# Editing an antibody against a formaldehyde-activating enzyme

The target is a glutathione-dependent formaldehyde-activating enzyme from Alphaproteobacteria, or possibly one domain of it. The binder is an antibody Fv, the paired heavy and light variable domains.

Target sequence: MATTGKCHCGAISWSADGPPEHHAVCHCSDCRRWSGAPMVGWIAWRADRVTINGATARYHSSQHGTREFCGACGTGLFYRNPEVLPGIIDIQSGTLDDPESQPPGAQIMVKERLGWAPGIADLPAFQTYPGVD

Starting design: VH: QVQLQQPGAELVKPGASVKLSCKASGYTFTDHLLNWVKQRPGQGLEWIGNVYPSDGDTNYNEKFKNKATLTVDTSSSTAYMQLSSLTSDDSAFYYCVRDKGYAFDYWGQGTLVTVSA VL: EIVMTQAAPSVPVTPGESVSISCRSSKSLLVHGRFSALNWFLQRPGQSPQLLIYRASNRASGVPDRFSGSGSETAFTLRTSRVEAEDVGVYYCMQTVDQHVTFGSGTKLELK

In silico complex, binder last:
Amino acid sequence: MATTGKCHCGAISWSADGPPEHHAVCHCSDCRRWSGAPMVGWIAWRADRVTINGATARYHSSQHGTREFCGACGTGLFYRNPEVLPGIIDIQSGTLDDPESQPPGAQIMVKERLGWAPGIADLPAFQTYPGVD
Amino acid sequence: QVQLQQPGAELVKPGASVKLSCKASGYTFTDHLLNWVKQRPGQGLEWIGNVYPSDGDTNYNEKFKNKATLTVDTSSSTAYMQLSSLTSDDSAFYYCVRDKGYAFDYWGQGTLVTVSA
Amino acid sequence: EIVMTQAAPSVPVTPGESVSISCRSSKSLLVHGRFSALNWFLQRPGQSPQLLIYRASNRASGVPDRFSGSGSETAFTLRTSRVEAEDVGVYYCMQTVDQHVTFGSGTKLELK
Repeated sequence: MATTGKCHCGAISWSADGPPEHHAVCHCSDCRRWSGAPMVGWIAWRADRVTINGATARYHSSQHGTREFCGACGTGLFYRNPEVLPGIIDIQSGTLDDPESQPPGAQIMVKERLGWAPGIADLPAFQTYPGVD
Repeated sequence: QVQLQQPGAELVKPGASVKLSCKASGYTFTDHLLNWVKQRPGQGLEWIGNVYPSDGDTNYNEKFKNKATLTVDTSSSTAYMQLSSLTSDDSAFYYCVRDKGYAFDYWGQGTLVTVSA
Repeated sequence: EIVMTQAAPSVPVTPGESVSISCRSSKSLLVHGRFSALNWFLQRPGQSPQLLIYRASNRASGVPDRFSGSGSETAFTLRTSRVEAEDVGVYYCMQTVDQHVTFGSGTKLELK
């Protein structure tokens, strides 16, 4: 059974065969800045298990790290670093077609975690918006 | 044996352009990125930018984005840097250097560019 | 931009001495928790820079074992034992953790 996902507009889609190597939530500042999010889920496969449809735009965020995104809608999709993660492609788990099927197993880079991030579960929670539900 | 061959010197006039070459041998040219570094005589090292020979993508130090243009010719395993609108501030040694695995492991011998009226 | 600081512009030495050269970075150079992306170079007079140490502590091919590197995420030391005449020159640190590469200002090793 293949795991699948896509960018917001559908111009880029991906599929992965077999189980992922890992799924983690990253708190590093590079991931936060690039994605515009307080933390980012990364689900990884061996690259030879992944098929990508559509042409991604690329951003070399470091000498050896490359981030890929949809040039039409801006959705962040992939991270590769062949020097540190040989043969691995990291995929933003928010792009999964069924994101509930593959929960993360770990948090990484918690040394850079926003100080308020652990307390999110204690914030007032609304089914939709304050004053509506 | 990994080598990055650069011409030894270029004498150019102010306002002109020069295209510096860096010919790679002893490894698969498209496997590793190349960086360019400036050094004025007797001074420190300053990064200009890099090029990814596999797809031709480049990144520049902001100071040099309107001065330097980095290209590659994969058929000849050669990287190029064009410096435009030359002034005396551009008189320096210019090195090409390979980045393999977070290591600037092989440096060219450098090209001394002299900008003189 | 990551600032690389070499506080000592020169270090006088006598052949046979051991010497340490320091380098600090304004930001962690740690790559994916695995190593610090710090290089050390020696530039001998009239020559291009030569890689001595990469990833903070790994000696480059052909570099004598009297050279060693150590350090944490932001503080690094190059050591050379029993300094020889061929070790004279300028030592630079450099980071490659970021897309924009930066160098330290250099530390000149001089014979007394």

The site centers on strand residues Arg58, Tyr59 and His60 and the loop that follows: Ser61, Ser62, Gln63 and His64. Nearby are Tyr79 in a strand, and Asn81, Glu83, Val84, Leu85 and Lys111 in loops. Target residues have no prefix, while antibody residues carry H: or L: and are numbered sequentially along each chain.

Every structure and outcome here comes from computer prediction, with nothing measured in a lab. Each step edits the working design, the best one so far, and is compared with it.

## 1. H:Leu33→Lys

H:Leu33, in CDR-H1, rests against Gln63. How does lysine here affect binding?

The predicted effect is strongly negative, and the edit is dropped. No reliable complex emerges, perhaps because a charge is costly where a nonpolar side chain was packed.

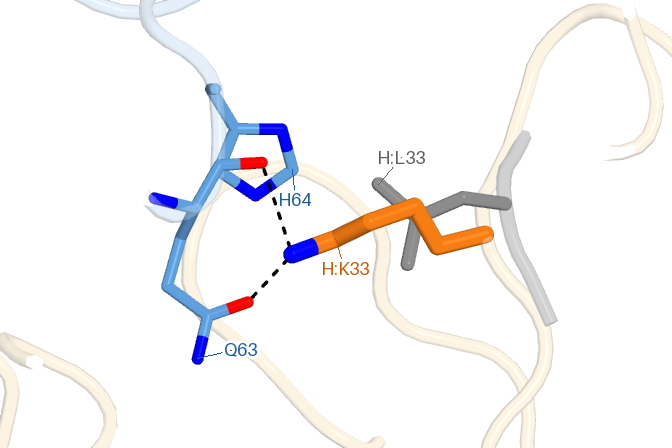
H:Leu33→Lys near Gln63 and His64, with the old side chain gray, the new one orange and target residues blue. Here and below, any dashes link polar atoms that lie close in one sampled model; the text goes by what most predictions agree on, which may be fewer bonds.

## 2. L:Thr96→Asn

L:Thr96, in CDR-L3, only grazes Gln63. How does asparagine compare?

Predicted binding is comparable, so threonine stays for now. Asparagine is just as peripheral, which suggests that one small polar residue can stand in for another here.

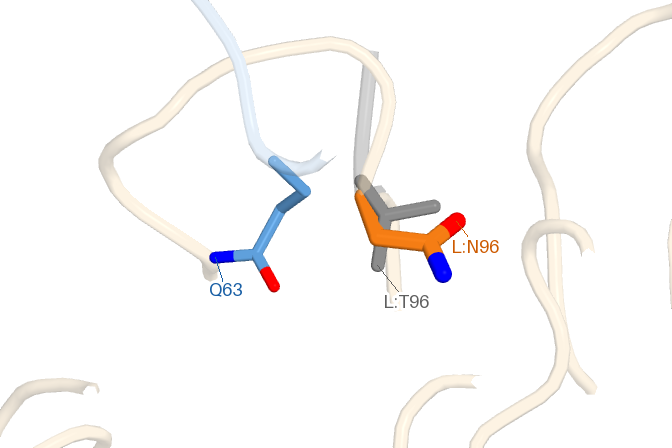
L:Thr96→Asn beside Gln63.

## 3. H:Asn50→Leu

H:Asn50, in CDR-H2, hydrogen-bonds to Gln63. Should leucine go into the next round?

It is optional: predicted binding is about the same, and asparagine remains. Leucine packs against Gln63 while neighboring hydrogen bonds reshuffle, so the original bond appears dispensable.

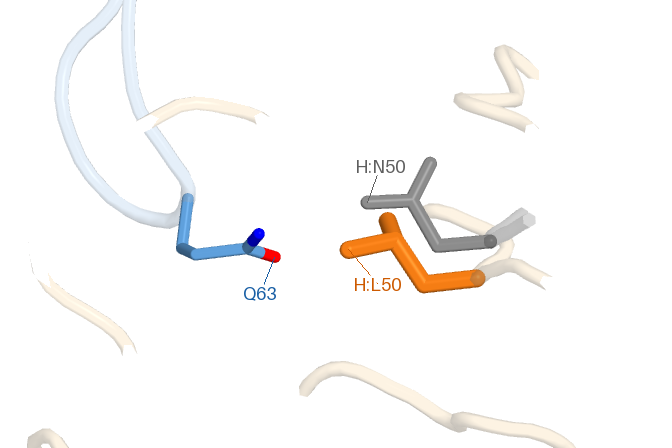
H:Asn50→Leu beside Gln63.

## 4. L:Thr96→Lys

Would lysine, in place of the threonine that brushes Gln63, make the binder better?

Probably not; the prediction is far worse, with no dependable binding pose, and the edit is discarded. Since asparagine is tolerated, lysine's length or charge is the likely problem.

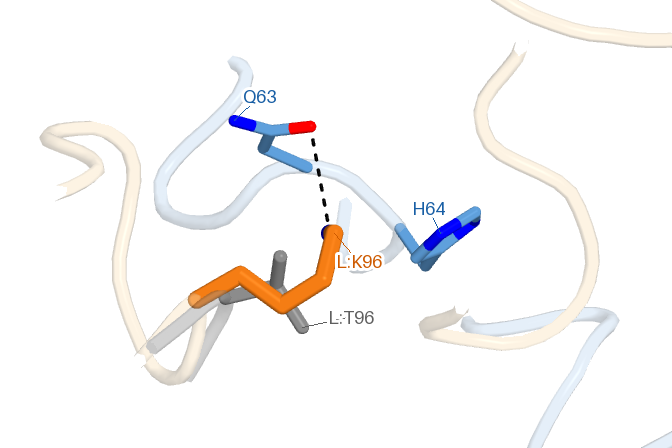
L:Thr96→Lys near Gln63 and His64.

## 5. H:Asp57→Met/L:Phe35→Leu/L:Gln99→Tyr

H:Asp57 (CDR-H2) forms a salt bridge with Arg58 and a hydrogen bond with His60. L:Phe35 (CDR-L1) lies against Val84, and L:Gln99 (CDR-L3) hydrogen-bonds to the backbone of His60 and Ser62. What do these edits do to the interaction?

They are predicted to loosen it and are set aside. Methionine packs on His60, leucine on Val84, and tyrosine on Ser61 and Ser62, but the salt bridge and those hydrogen bonds vanish. Losing polar contacts plausibly hurts, though no single edit can be blamed.

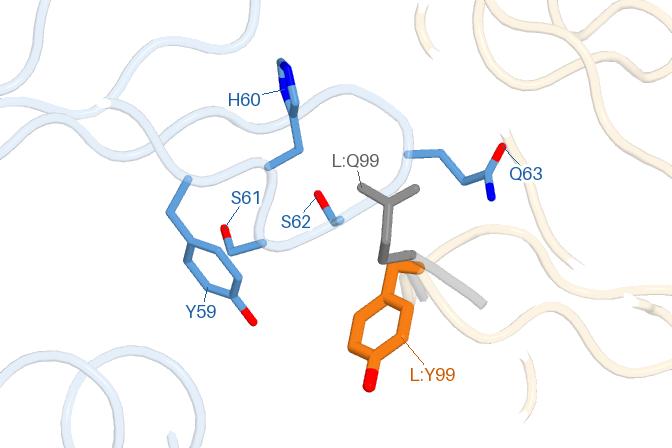
L:Gln99→Tyr beside the target's Tyr59 to Gln63.

## 6. H:Asn59→Lys/H:Tyr102→Ser/L:Val97→Leu

H:Tyr102 (CDR-H3) contacts His64, Glu83 and Val84 and hydrogen-bonds to Asn81. H:Asn59 (CDR-H2) and L:Val97 (CDR-L3) merely skim His60 and Ser62, respectively. What is the effect on binding?

It is sharply negative in the prediction, which finds no convincing pose, so none is kept. Serine cannot cover the surface that tyrosine does, but the other edits may contribute.

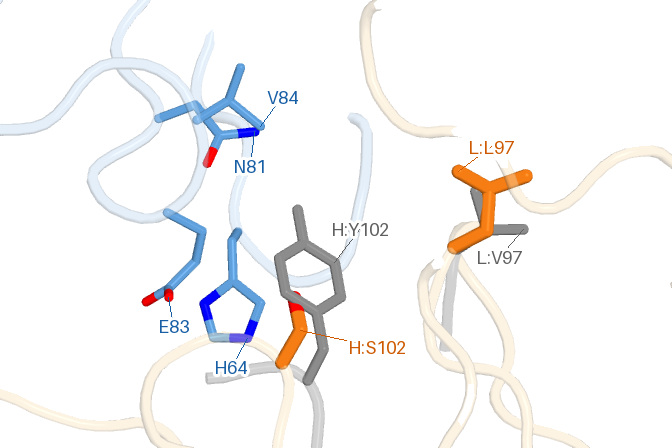
H:Tyr102→Ser and L:Val97→Leu, with His64, Asn81, Glu83 and Val84.

## 7. H:Asp55→Glu

H:Asp55, in CDR-H2, makes a salt bridge with Arg58. How does the longer glutamate compare?

Predicted binding improves, and H:Glu55 joins the working design. It keeps the negative charge but packs against Arg58 without the salt bridge, so the contacts do not readily explain the gain.

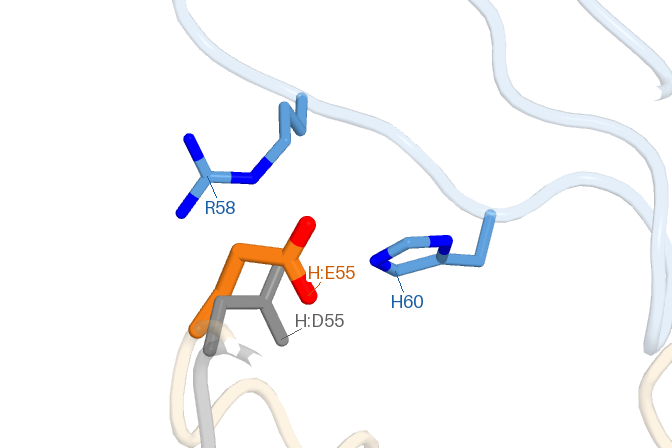
H:Asp55→Glu near Arg58 and His60.

## 8. L:Thr96→Asn/L:Asp98→Phe/L:Gln99→Arg

In CDR-L3, L:Thr96 and L:Asp98 sit loosely by the loop carrying Gln63, while L:Gln99 hydrogen-bonds to His60, Ser62 and Gln63. Should this trio go forward?

Yes; it is predicted to boost binding, and all three are adopted. L:Phe98 gains a backbone-to-backbone hydrogen bond with Gln63. L:Arg99 lies along Tyr59 and Ser61, keeping hydrogen bonds to His60's backbone and Gln63, while L:Asn96 stays peripheral.

The two loops may now fit together better. Asparagine alone was neutral earlier, which points toward the other two edits without separating them.

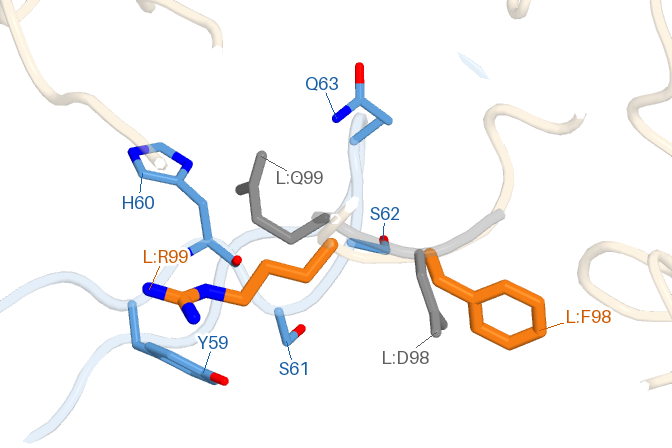
L:Gln99→Arg and L:Asp98→Phe along the target's Tyr59 to Gln63.

## 9. H:His32→Tyr/H:Asn50→Gly/L:Phe98→Val

H:His32 (CDR-H1) grazes Glu83, H:Asn50 now only brushes Gln63, and L:Phe98 holds its backbone bond to Gln63. Would these edits help?

Probably not; modelled binding is worse, and the working design stands. Neither new heavy-chain residue keeps a steady target contact, and valine loses the backbone bond. Its branched side chain may alter the loop's shape, though the edits are not tested separately.

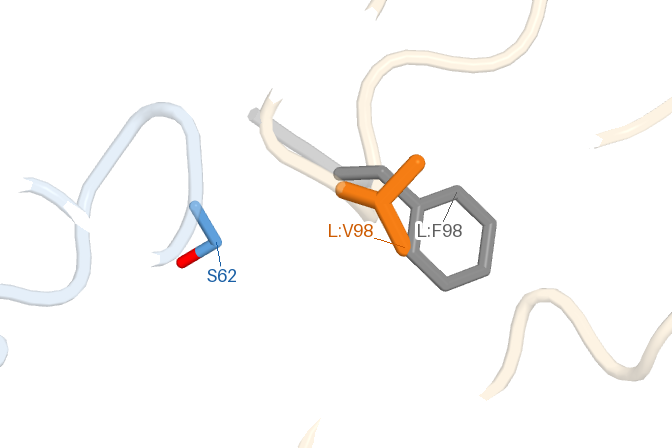
L:Phe98→Val near Ser62.

## 10. H:Asp99→Asn/L:Val31→Tyr/L:Phe98→Ile

H:Asp99 (CDR-H3) hydrogen-bonds to and packs against His64. L:Val31 (CDR-L1) skims Val84, and L:Phe98 bonds to Gln63's backbone. What happens to the interaction?

It is predicted to loosen greatly, and the set is rejected. Asparagine hydrogen-bonds to Gln63 and His64, and tyrosine to Tyr79 and Asn81, but isoleucine loses the backbone bond and H:Tyr102 slips off Glu83. The culprit is unclear, but new hydrogen bonds evidently do not guarantee a better design.

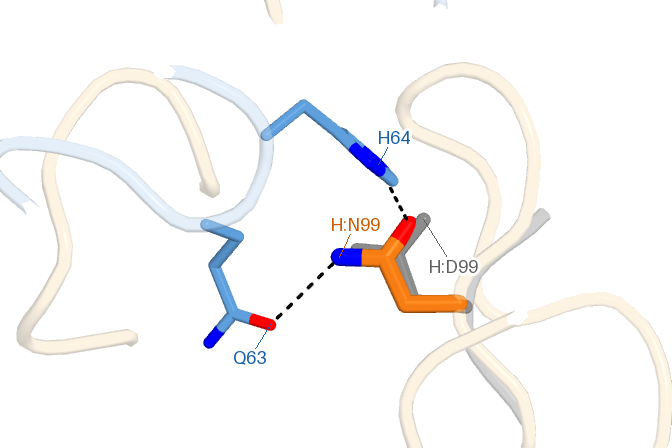
H:Asp99→Asn beside Gln63 and His64.

## 11. H:Asn59→Asp

H:Asn59 has only slight contact with His60. What effect does its charged counterpart have?

The predicted effect is neutral, and the edit is not taken up. Aspartate finds no lasting partner, so there is probably little gained or lost.

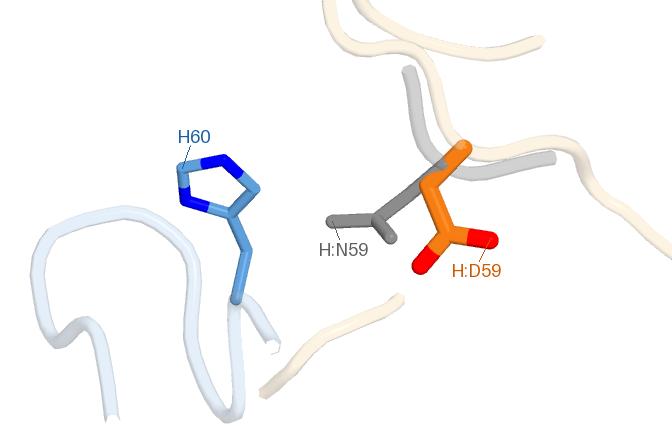
H:Asn59→Asp near His60.

## 12. H:Asn50→Asp/H:Tyr52→Leu/H:Tyr102→Arg

H:Asn50 grazes Gln63. H:Tyr52 (CDR-H2) packs on His60 and hydrogen-bonds to the backbone of Ser62 and Gln63, while H:Tyr102 spans His64, Asn81, Glu83 and Val84. How does this variant compare?

Binding is predicted to be badly impaired, with no trustworthy pose, and nothing carries over. Removing two well-connected tyrosines is a plausible cause, as is adding two charges.

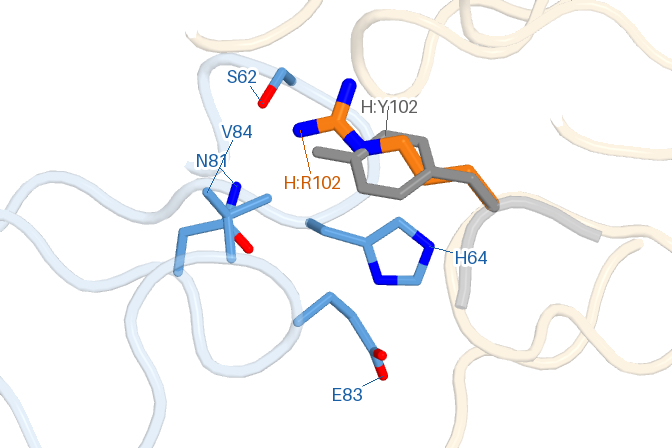
H:Tyr102→Arg overlaid on the working design's pose, with Ser62, His64, Asn81, Glu83 and Val84.

## 13. L:Arg99→Ile

L:Arg99 lies along Tyr59 and Ser61 and hydrogen-bonds to His60's backbone. Should isoleucine replace it?

No; it is predicted to undermine binding. Isoleucine touches Ser62 and keeps a main-chain bond to Gln63, but those other contacts disappear, as does L:Phe98's backbone bond. The position seems to need reach and a hydrogen-bond donor.

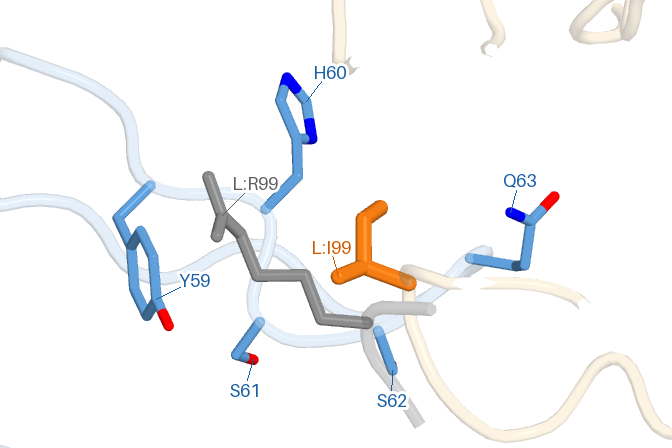
L:Arg99→Ile beside the target's Tyr59 to Gln63.

## 14. H:Asp99→Val

H:Asp99 packs against His64 and hydrogen-bonds to it. Would valine make a better binder?

Probably not; predicted binding falls, so aspartate stays. Valine's side chain cannot hydrogen-bond and hardly reaches His64, and two CDR-L3 backbone bonds to Gln63 also go. Aspartate may help hold the target loop in place.

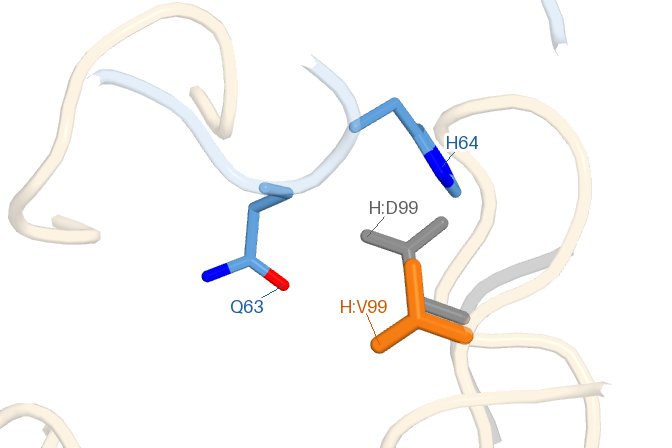
H:Asp99→Val near Gln63 and His64.

## 15. H:Asn59→Ala/H:Tyr102→Leu/H:Phe104→Leu

H:Asn59 brushes His60, H:Phe104 (CDR-H3) brushes Gln63, and H:Tyr102 bridges His64 and the loop around Glu83. What do these edits do to the interaction?

They are predicted to weaken it severely, leaving no credible pose, and are dropped. Leucine lacks tyrosine's ring and hydroxyl, a likely loss, although its companions could matter too.

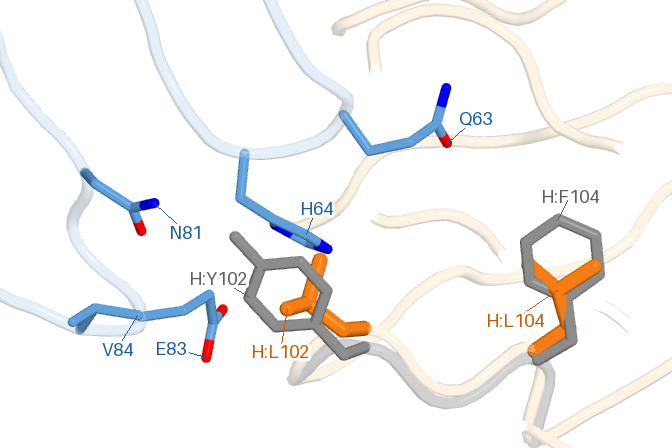
H:Tyr102→Leu and H:Phe104→Leu overlaid on the working design's pose, with Gln63, His64, Asn81, Glu83 and Val84.

## 16. H:Asn59→Ile

H:Asn59 sits at the edge of His60. How does isoleucine affect binding?

The predicted effect is positive, and the edit is kept. Isoleucine packs against His60, although H:Tyr52 loses its bond to Ser62. A nonpolar side chain probably covers the histidine ring better than asparagine or aspartate does.

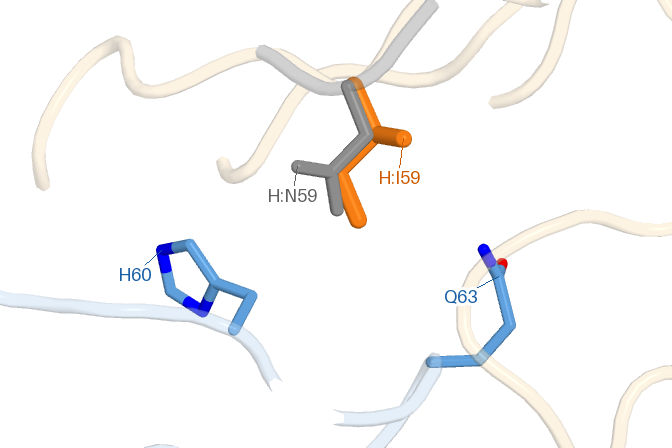
H:Asn59→Ile with His60 and Gln63.

## What this target wants

The best design carries H:Asp55→Glu/H:Asn59→Ile/L:Thr96→Asn/L:Asp98→Phe/L:Gln99→Arg. Its predicted binding is far better than the starting design's, with a confidently modelled interface.

Final design: VH: QVQLQQPGAELVKPGASVKLSCKASGYTFTDHLLNWVKQRPGQGLEWIGNVYPSEGDTIYNEKFKNKATLTVDTSSSTAYMQLSSLTSDDSAFYYCVRDKGYAFDYWGQGTLVTVSA VL: EIVMTQAAPSVPVTPGESVSISCRSSKSLLVHGRFSALNWFLQRPGQSPQLLIYRASNRASGVPDRFSGSGSETAFTLRTSRVEAEDVGVYYCMQNVFRHVTFGSGTKLELK

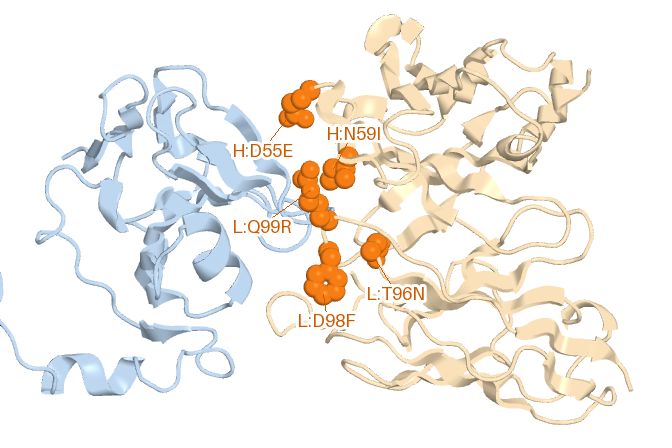
The whole final complex, with the target pale blue, the binder pale orange and the changed side chains as orange spheres.

The predictions favor a binder that surrounds the stretch from Arg58 to His64. Acidic H:Glu55 and H:Asp57 face Arg58, while aromatic H:Tyr52 and nonpolar H:Ile59 cover His60. H:Leu33 packs against Gln63 and His64, and H:Asp99 gives His64 a hydrogen-bond partner. From the light chain, L:Arg99 offers a long side chain that bonds to the target backbone, beside L:Phe98's backbone bond to Gln63.

H:Tyr102 links His64 to Asn81 and Glu83. Every variant lacking it fares far worse in prediction, though always alongside other edits. L:His32, L:Arg34 and L:Phe35 cover Val84, and framework residue L:Glu73 pairs with Lys111, but these positions are never tested alone.

The predictions argue against lysine at H:33 or L:96, and against replacing H:Asp99 or L:Arg99 with a branched nonpolar residue. With weaker evidence, they also favor keeping both heavy-chain contact tyrosines and avoiding valine or isoleucine at L:98.